Variants of a nanobody against a cyanobacterial CARD domain-containing protein

The target was a CARD domain-containing protein from Cyanobacteriota, possibly a single domain of it.

Target sequence: MNASTLRQLWSLIEDTHTNILLEVNDAELIQQLLRRLENQKLISSEEMKVIRAYISSRLPLIRDLAMLRRGCT

Starting nanobody, numbered sequentially along the chain: EVQLVESGGGLVQPGGSLRLSCAASGFTFSDYLMSWVRQAPGKGLEWIGVIITEGYAFYNPSLKSLVTISRDNSKNTLYLQMNSLRAEDTATYYCARIDESILLLLNRGSGIWGQGTTVTVSS

Folding the sequences together gives this model.
Amino acid sequence: MNASTLRQLWSLIEDTHTNILLEVNDAELIQQLLRRLENQKLISSEEMKVIRAYISSRLPLIRDLAMLRRGCT
Amino acid sequence: EVQLVESGGGLVQPGGSLRLSCAASGFTFSDYLMSWVRQAPGKGLEWIGVIITEGYAFYNPSLKSLVTISRDNSKNTLYLQMNSLRAEDTATYYCARIDESILLLLNRGSGIWGQGTTVTVSS
């Protein structure tokens, strides 16, 4: 996965409403992020598999960032 | 030994800009998520943002338009650029290494913290 795609993905994550990042289950959140990324650029089937695995591995971090953004504990 | 040393603080006029640096030593800087946190006089800790190992930053929404966090892994240095500073931005600014969970960021007992650098915004 190239640096441009990573940058676009993290920009999409930051632009996503906190309630979506926290309340949508893992599979649906991954699908929503992938759909939005695909709307911005062409992505091969092979690259899509790499991006899906990346999001899945980073999901705990994404949830934690969203919780921090909502309010500090 | 693990150390974080902040620098670049000082007195600045409202509307001004300031760049803070955090020099890291004693650990593999590129392996860690890093953060900037601030504390205004008489107030609690306020997170500014978290920068992940890939170099992308996630910000406190109230500060997003005023700040930019970056890292230079080749220099073991974390940066905070602040623009359009206001009197309410007067605080001690801390660099922090995140060891376990970013949700523990505002617990001073979690992670490694620098001693801070003081920014005063005053006309």

All structures and outcomes here were predicted by computation, and none was checked by measurement.

1. The first candidate, Phe58→His + Tyr59→Phe in CDR2, left computed binding about level with the start, which remained the running best. Phe58 had rested on the target's Ile13, Glu14, Leu65 and Arg69, whereas histidine lay against Trp10 and Leu65, so one ring apparently could stand in for another. Binder position 59 hardly reached the target with either residue.

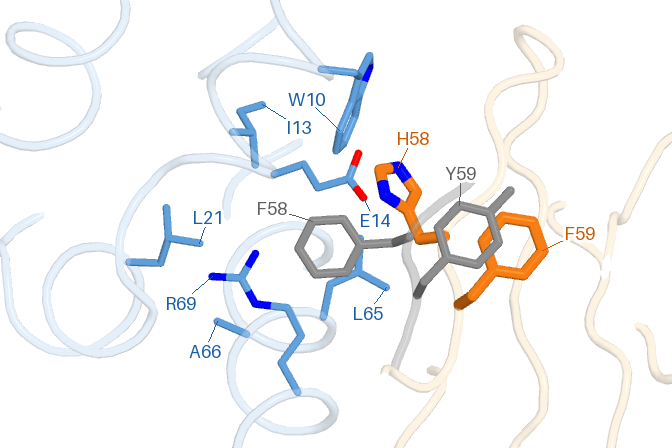
Phe58→His + Tyr59→Phe, with old side chains in gray, new ones in orange and target residues, including Trp10, Glu14 and Leu65, in blue. In every panel, a dashed line is a polar contact in that particular model; the description keeps to bonds found in a majority of the models.

2. In CDR3, Ile102→Phe + Leu103→Arg made no real difference to computed binding. Phenylalanine kept isoleucine's contacts with target Asp64 and Leu65 and added Leu61 and Leu68. Arginine gave up leucine's packing against target Asp64 and only grazed Met67, so a gain and a loss may have cancelled.

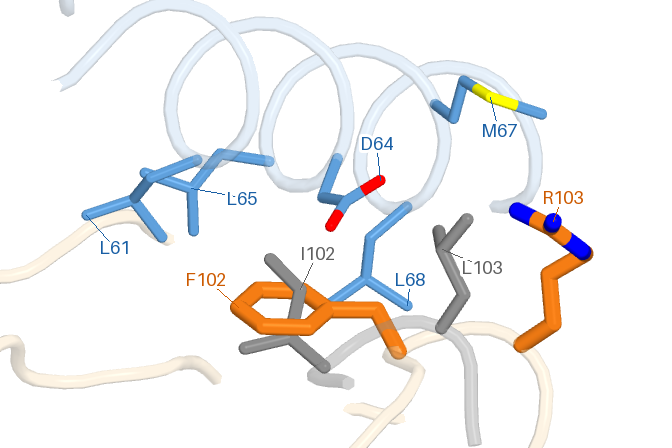
Ile102→Phe + Leu103→Arg beside target Leu61, Asp64, Leu65, Met67 and Leu68.

3. With Ile52→Arg + Thr53→Val in CDR2, computed binding went down sharply. Ile52 had leaned on target Trp10, and Thr53 had hydrogen-bonded to target Arg58. The candidate could not be placed reliably, but a charge in a hydrophobic spot and the loss of threonine's hydroxyl were both plausible causes.

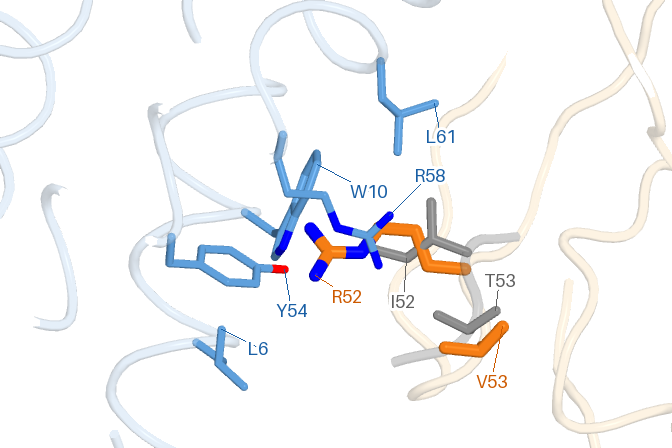
Ile52→Arg + Thr53→Val laid onto the earlier design's pose, near target Trp10, Arg58 and Leu61.

4. Ile52→Glu + Ile102→His also sent computed binding far down. The two isoleucines had covered target Trp10 from CDR2 and target Asp64 and Leu65 from CDR3. No trustworthy arrangement emerged for their polar replacements, which probably suited those partly greasy surfaces poorly.

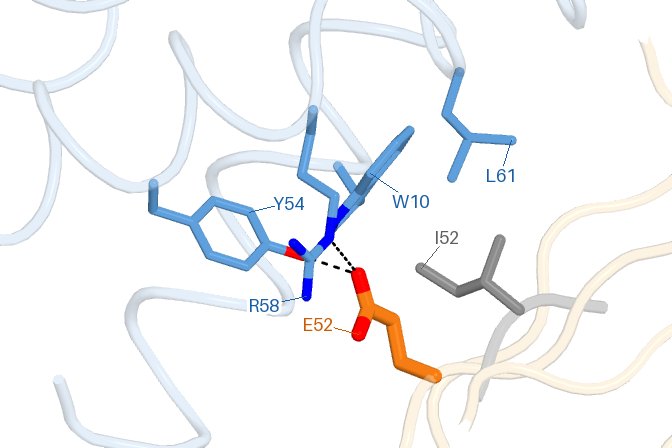
Ile52→Glu among target Trp10, Tyr54, Arg58 and Leu61.

5. Computed binding held roughly steady under Phe58→Leu + Ser101→Glu. Leucine settled against target Trp10, Glu14 and Leu65, suggesting that binder position 58 did not require a ring. In CDR3, glutamate pressed its charge close to the like-charged target Asp64, which serine had only brushed, yet the pair carried no clear net cost.

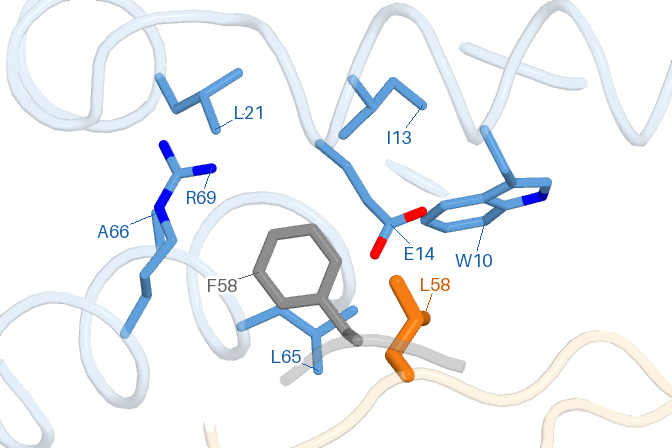
Phe58→Leu near target Trp10, Glu14, Leu65 and Arg69.

6. The single CDR2 mutation Glu54→Ser brought computed binding down steeply. Glutamate had formed a salt bridge with target Arg58, while lying against target Tyr54 and hydrogen-bonding to it. Serine, short and uncharged, presumably could not replace those interactions, and the nanobody no longer took up a dependable position.

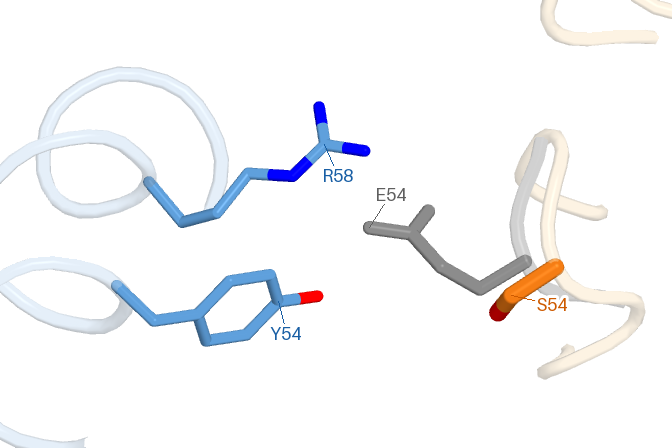
Glu54→Ser laid onto the earlier design's pose, beside target Tyr54 and Arg58.

7. For Ile52→Tyr + Thr53→Trp, computed binding went down a long way. The complex was too uncertain to show new contacts. Two large aromatic groups may simply not have fitted where compact residues had met target Trp10 and Arg58.

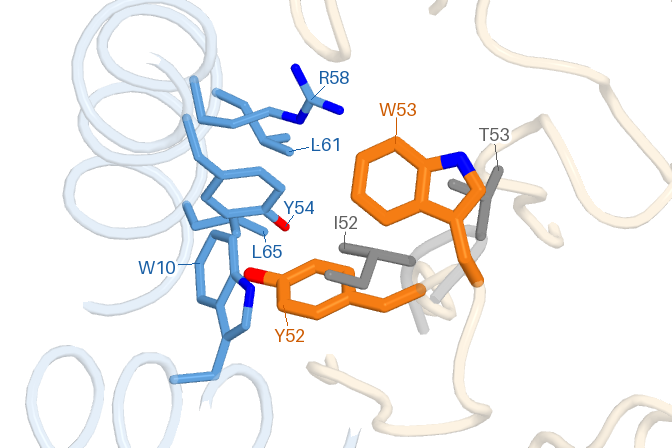
Ile52→Tyr + Thr53→Trp with target Trp10, Tyr54, Arg58 and Leu61.

8. Tyr56→Phe + Leu103→Tyr moved computed binding up, and this candidate replaced the start as the running best. In CDR2, phenylalanine touched target Leu6, Arg7 and Trp10 just as tyrosine had, so the hydroxyl seemed dispensable. Tyr103 traded leucine's packing against target Asp64 and Met67 for a backbone hydrogen bond to Asp64, and the binder's Ile102 gained one too. Neither mutation could be credited alone.

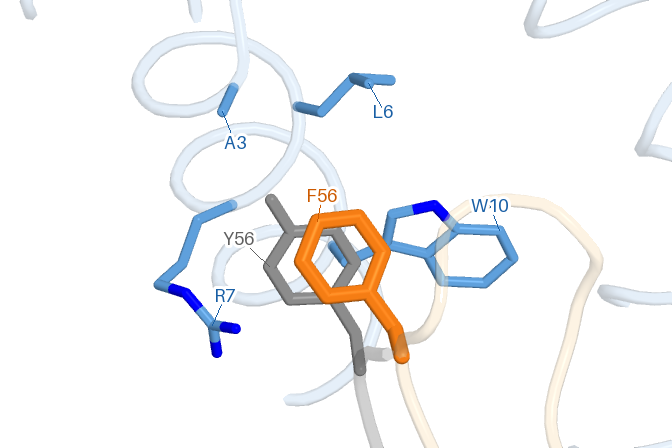
Tyr56→Phe against target Ala3, Leu6, Arg7 and Trp10.

9. When Leu33→Asp was added in CDR1, computed binding went up, and the mutation was carried forward. Leucine had touched target Leu61, whereas aspartate formed a salt bridge with target Arg58. That arginine, already paired with the binder's Glu54, apparently accommodated another acidic partner, and this seemed to outweigh the lost hydrophobic contact.

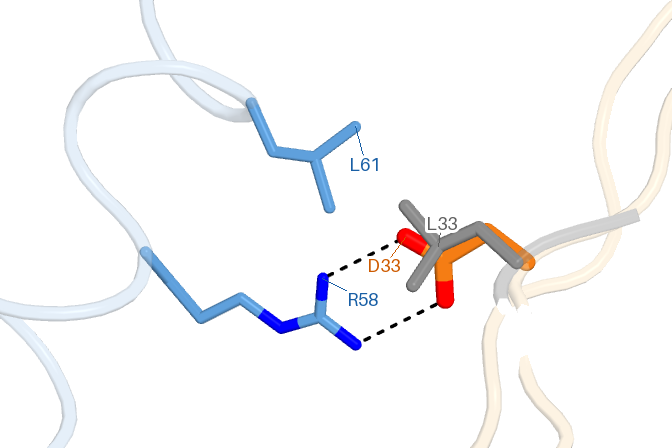
Leu33→Asp beside target Arg58 and Leu61.

10. Asn107→Ser in CDR3 left computed binding essentially unchanged and was not kept. Asparagine had only skimmed target Thr73 and serine made no lasting contact, as might be expected at the edge of an interface.

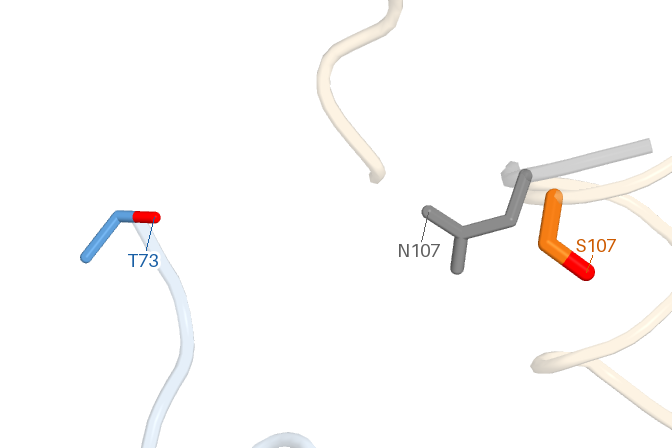
Asn107→Ser near target Thr73.

11. After Ser101→Gly, computed binding stayed about where it was, and the running best stood. Both CDR3 residues made only glancing contact with target Asp64, so serine's hydroxyl probably contributed little.

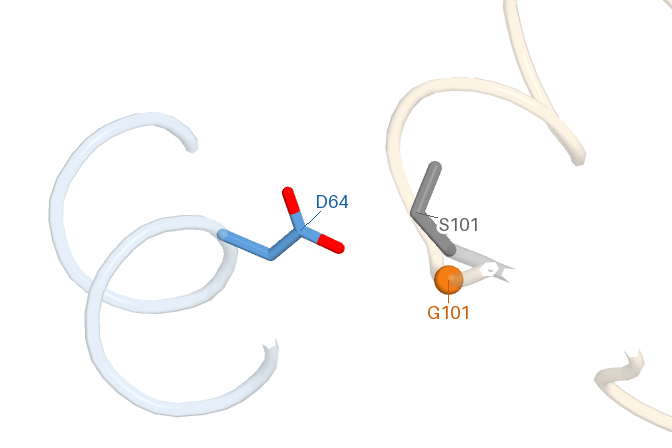
Ser101→Gly near target Asp64.

12. Computed binding went down with Asp33→His + Tyr103→Ala. Histidine rested on target Leu61 and gave up the salt bridge to Arg58, while alanine touched target Asp64 without tyrosine's backbone hydrogen bond or its contact with Thr73. Losing the salt bridge was a likely cause, given candidate 9, although the smaller residue at 103 may have shared in the decline.

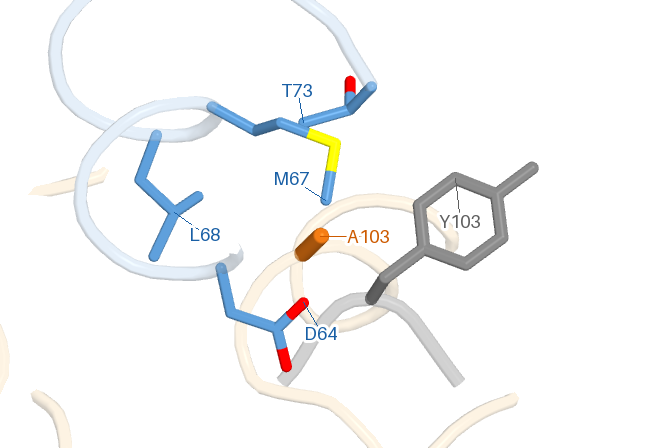
Tyr103→Ala with target Asp64, Met67, Leu68 and Thr73.

13. Ile52→Trp + Glu54→Ile drove computed binding far down. No credible bound structure was obtained. Isoleucine could not reproduce glutamate's polar bonds to target Tyr54 and Arg58, and tryptophan may have crowded the space Ile52 had filled beside target Trp10 and Leu61. Candidate 6 suggested that removing the glutamate could have been enough.

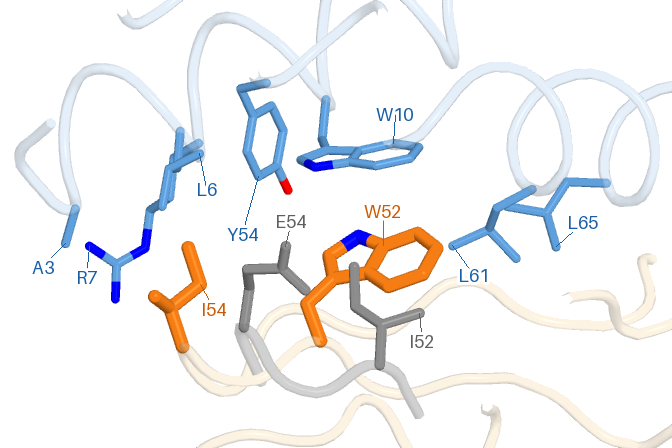
Ile52→Trp + Glu54→Ile among target Leu6, Trp10, Tyr54 and Leu61.

14. Under Phe58→Arg + Ile102→Val, computed binding went down heavily. The binder's new arginine kept phenylalanine's contacts with target Trp10 and Leu65, formed a salt bridge with Glu14 and hydrogen-bonded to the Trp10 backbone. Valine preserved isoleucine's interactions with target Asp64 and Leu68. The contacts therefore did not explain the drop; one possibility was the cost of stripping water from a charge beside hydrophobic residues.

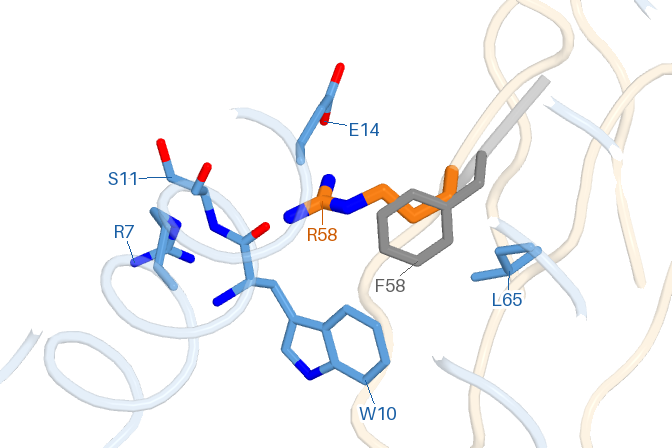
The binder's Phe58→Arg beside target Trp10, Glu14 and Leu65.

15. Val50→Leu + Tyr103→Leu took computed binding up, giving a new running best. In CDR2, valine had scarcely reached target Leu65, but the longer leucine nestled against both Leu61 and Leu65. Leu103, the starting residue restored, lay against target Asp64, Met67 and Leu68, while binder positions 102 and 103 lost their backbone hydrogen bonds to Asp64. Fuller hydrophobic packing plausibly outweighed that loss, though the two mutations were not tested separately.

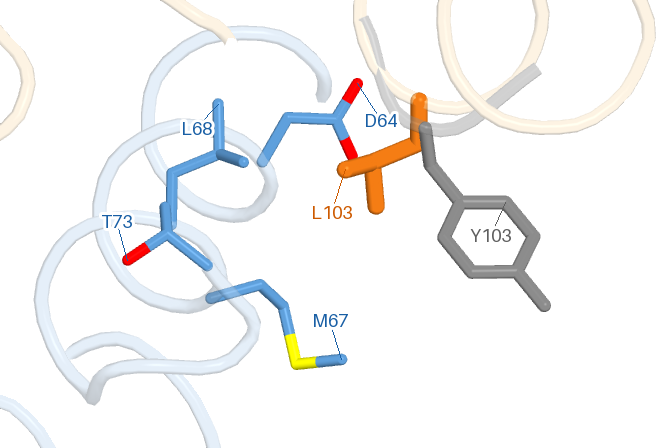
Tyr103→Leu with target Asp64, Met67, Leu68 and Thr73.

16. With Phe58→Lys + Leu103→His, computed binding went far down. Lysine stayed against target Trp10 and Leu65 and formed a salt bridge with Glu14, and histidine kept leucine's contacts while hydrogen-bonding to target Asp64. The binder's Leu106 left target Leu68, but that seemed too little to explain the result. As in candidate 14, a partly buried positive charge at binder position 58 was a suspect.

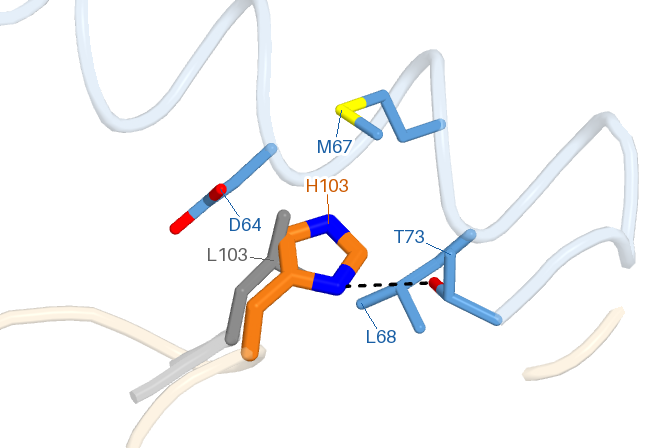
Leu103→His beside target Asp64, Met67 and Leu68.

17. Leu50→Lys + Phe58→Leu pulled computed binding down severely. Lysine lost the contact with target Leu65 and brought its positive charge near target Arg58. The binder's Thr53 and Glu54 also lost their hydrogen bonds to target Arg58 and Tyr54, respectively. Leu58 still touched target Trp10 and Leu65 and had been tolerated in candidate 5, making lysine the likelier cause.

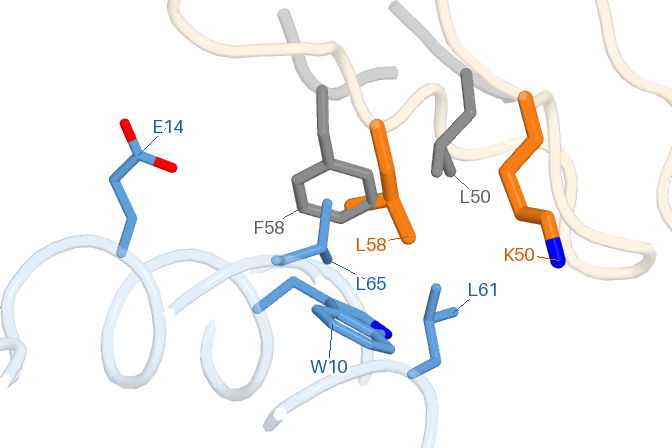
Leu50→Lys + Phe58→Leu among target Trp10, Glu14, Leu61 and Leu65.

18. Computed binding went down greatly for Glu54→Gln + Phe56→Glu. Glutamine kept only the contact with target Leu6, losing Tyr54 and the salt bridge to Arg58. Glu56 merely grazed target Arg7, where the ring had covered Leu6, Arg7 and Trp10. Either the missing charge at 54 or the missing ring at 56 could have been responsible, or both.

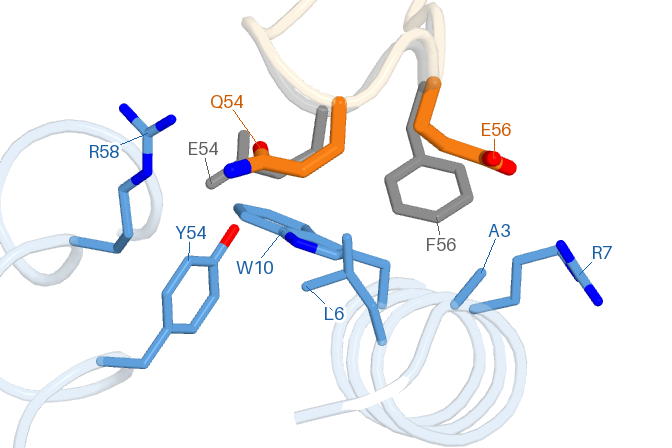
Glu54→Gln + Phe56→Glu near target Leu6, Arg7, Trp10, Tyr54 and Arg58.

The best design overall was candidate 15. It differed from the start by Leu33→Asp + Val50→Leu + Tyr56→Phe, its computed binding was far higher, and its interface was predicted with confidence.

Final sequence: EVQLVESGGGLVQPGGSLRLSCAASGFTFSDYDMSWVRQAPGKGLEWIGLIITEGFAFYNPSLKSLVTISRDNSKNTLYLQMNSLRAEDTATYYCARIDESILLLLNRGSGIWGQGTTVTVSS

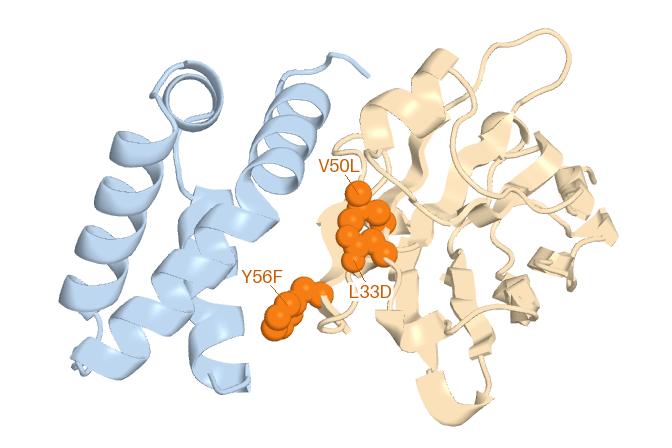
The whole final complex, with the target in pale blue, the binder in pale orange and the side chains that differ from the start as orange spheres.

The predictions favored a binder that surrounded target Arg58 with acidic and polar groups: salt bridges from Asp33 and Glu54, and a hydrogen bond from Thr53. The two acids had the clearest support, since each position was tested by a single mutation.

Around that polar site, the predictions favored hydrophobic side chains. The binder's Ile52, Phe56 and Phe58 gathered around target Trp10, and its Leu50 reached target Leu61 and Leu65. Framework Trp47 and the CDR3 residues Ile102, Leu103 and Leu106 covered the target helix around Leu68. Binder positions 58, 102 and 103 allowed some variety, while the mutations tried at 59, 101 and 107 seemed to matter little.

The predictions argued against removing Glu54, placing charged or bulky aromatic residues at binder position 52, an acid at 56, or a positive charge at 50 or 58, although all but the first were seen only in paired mutations. New salt bridges to target Glu14 did not rescue the candidates that made them, so an uncharged residue remained the preferred choice at binder position 58.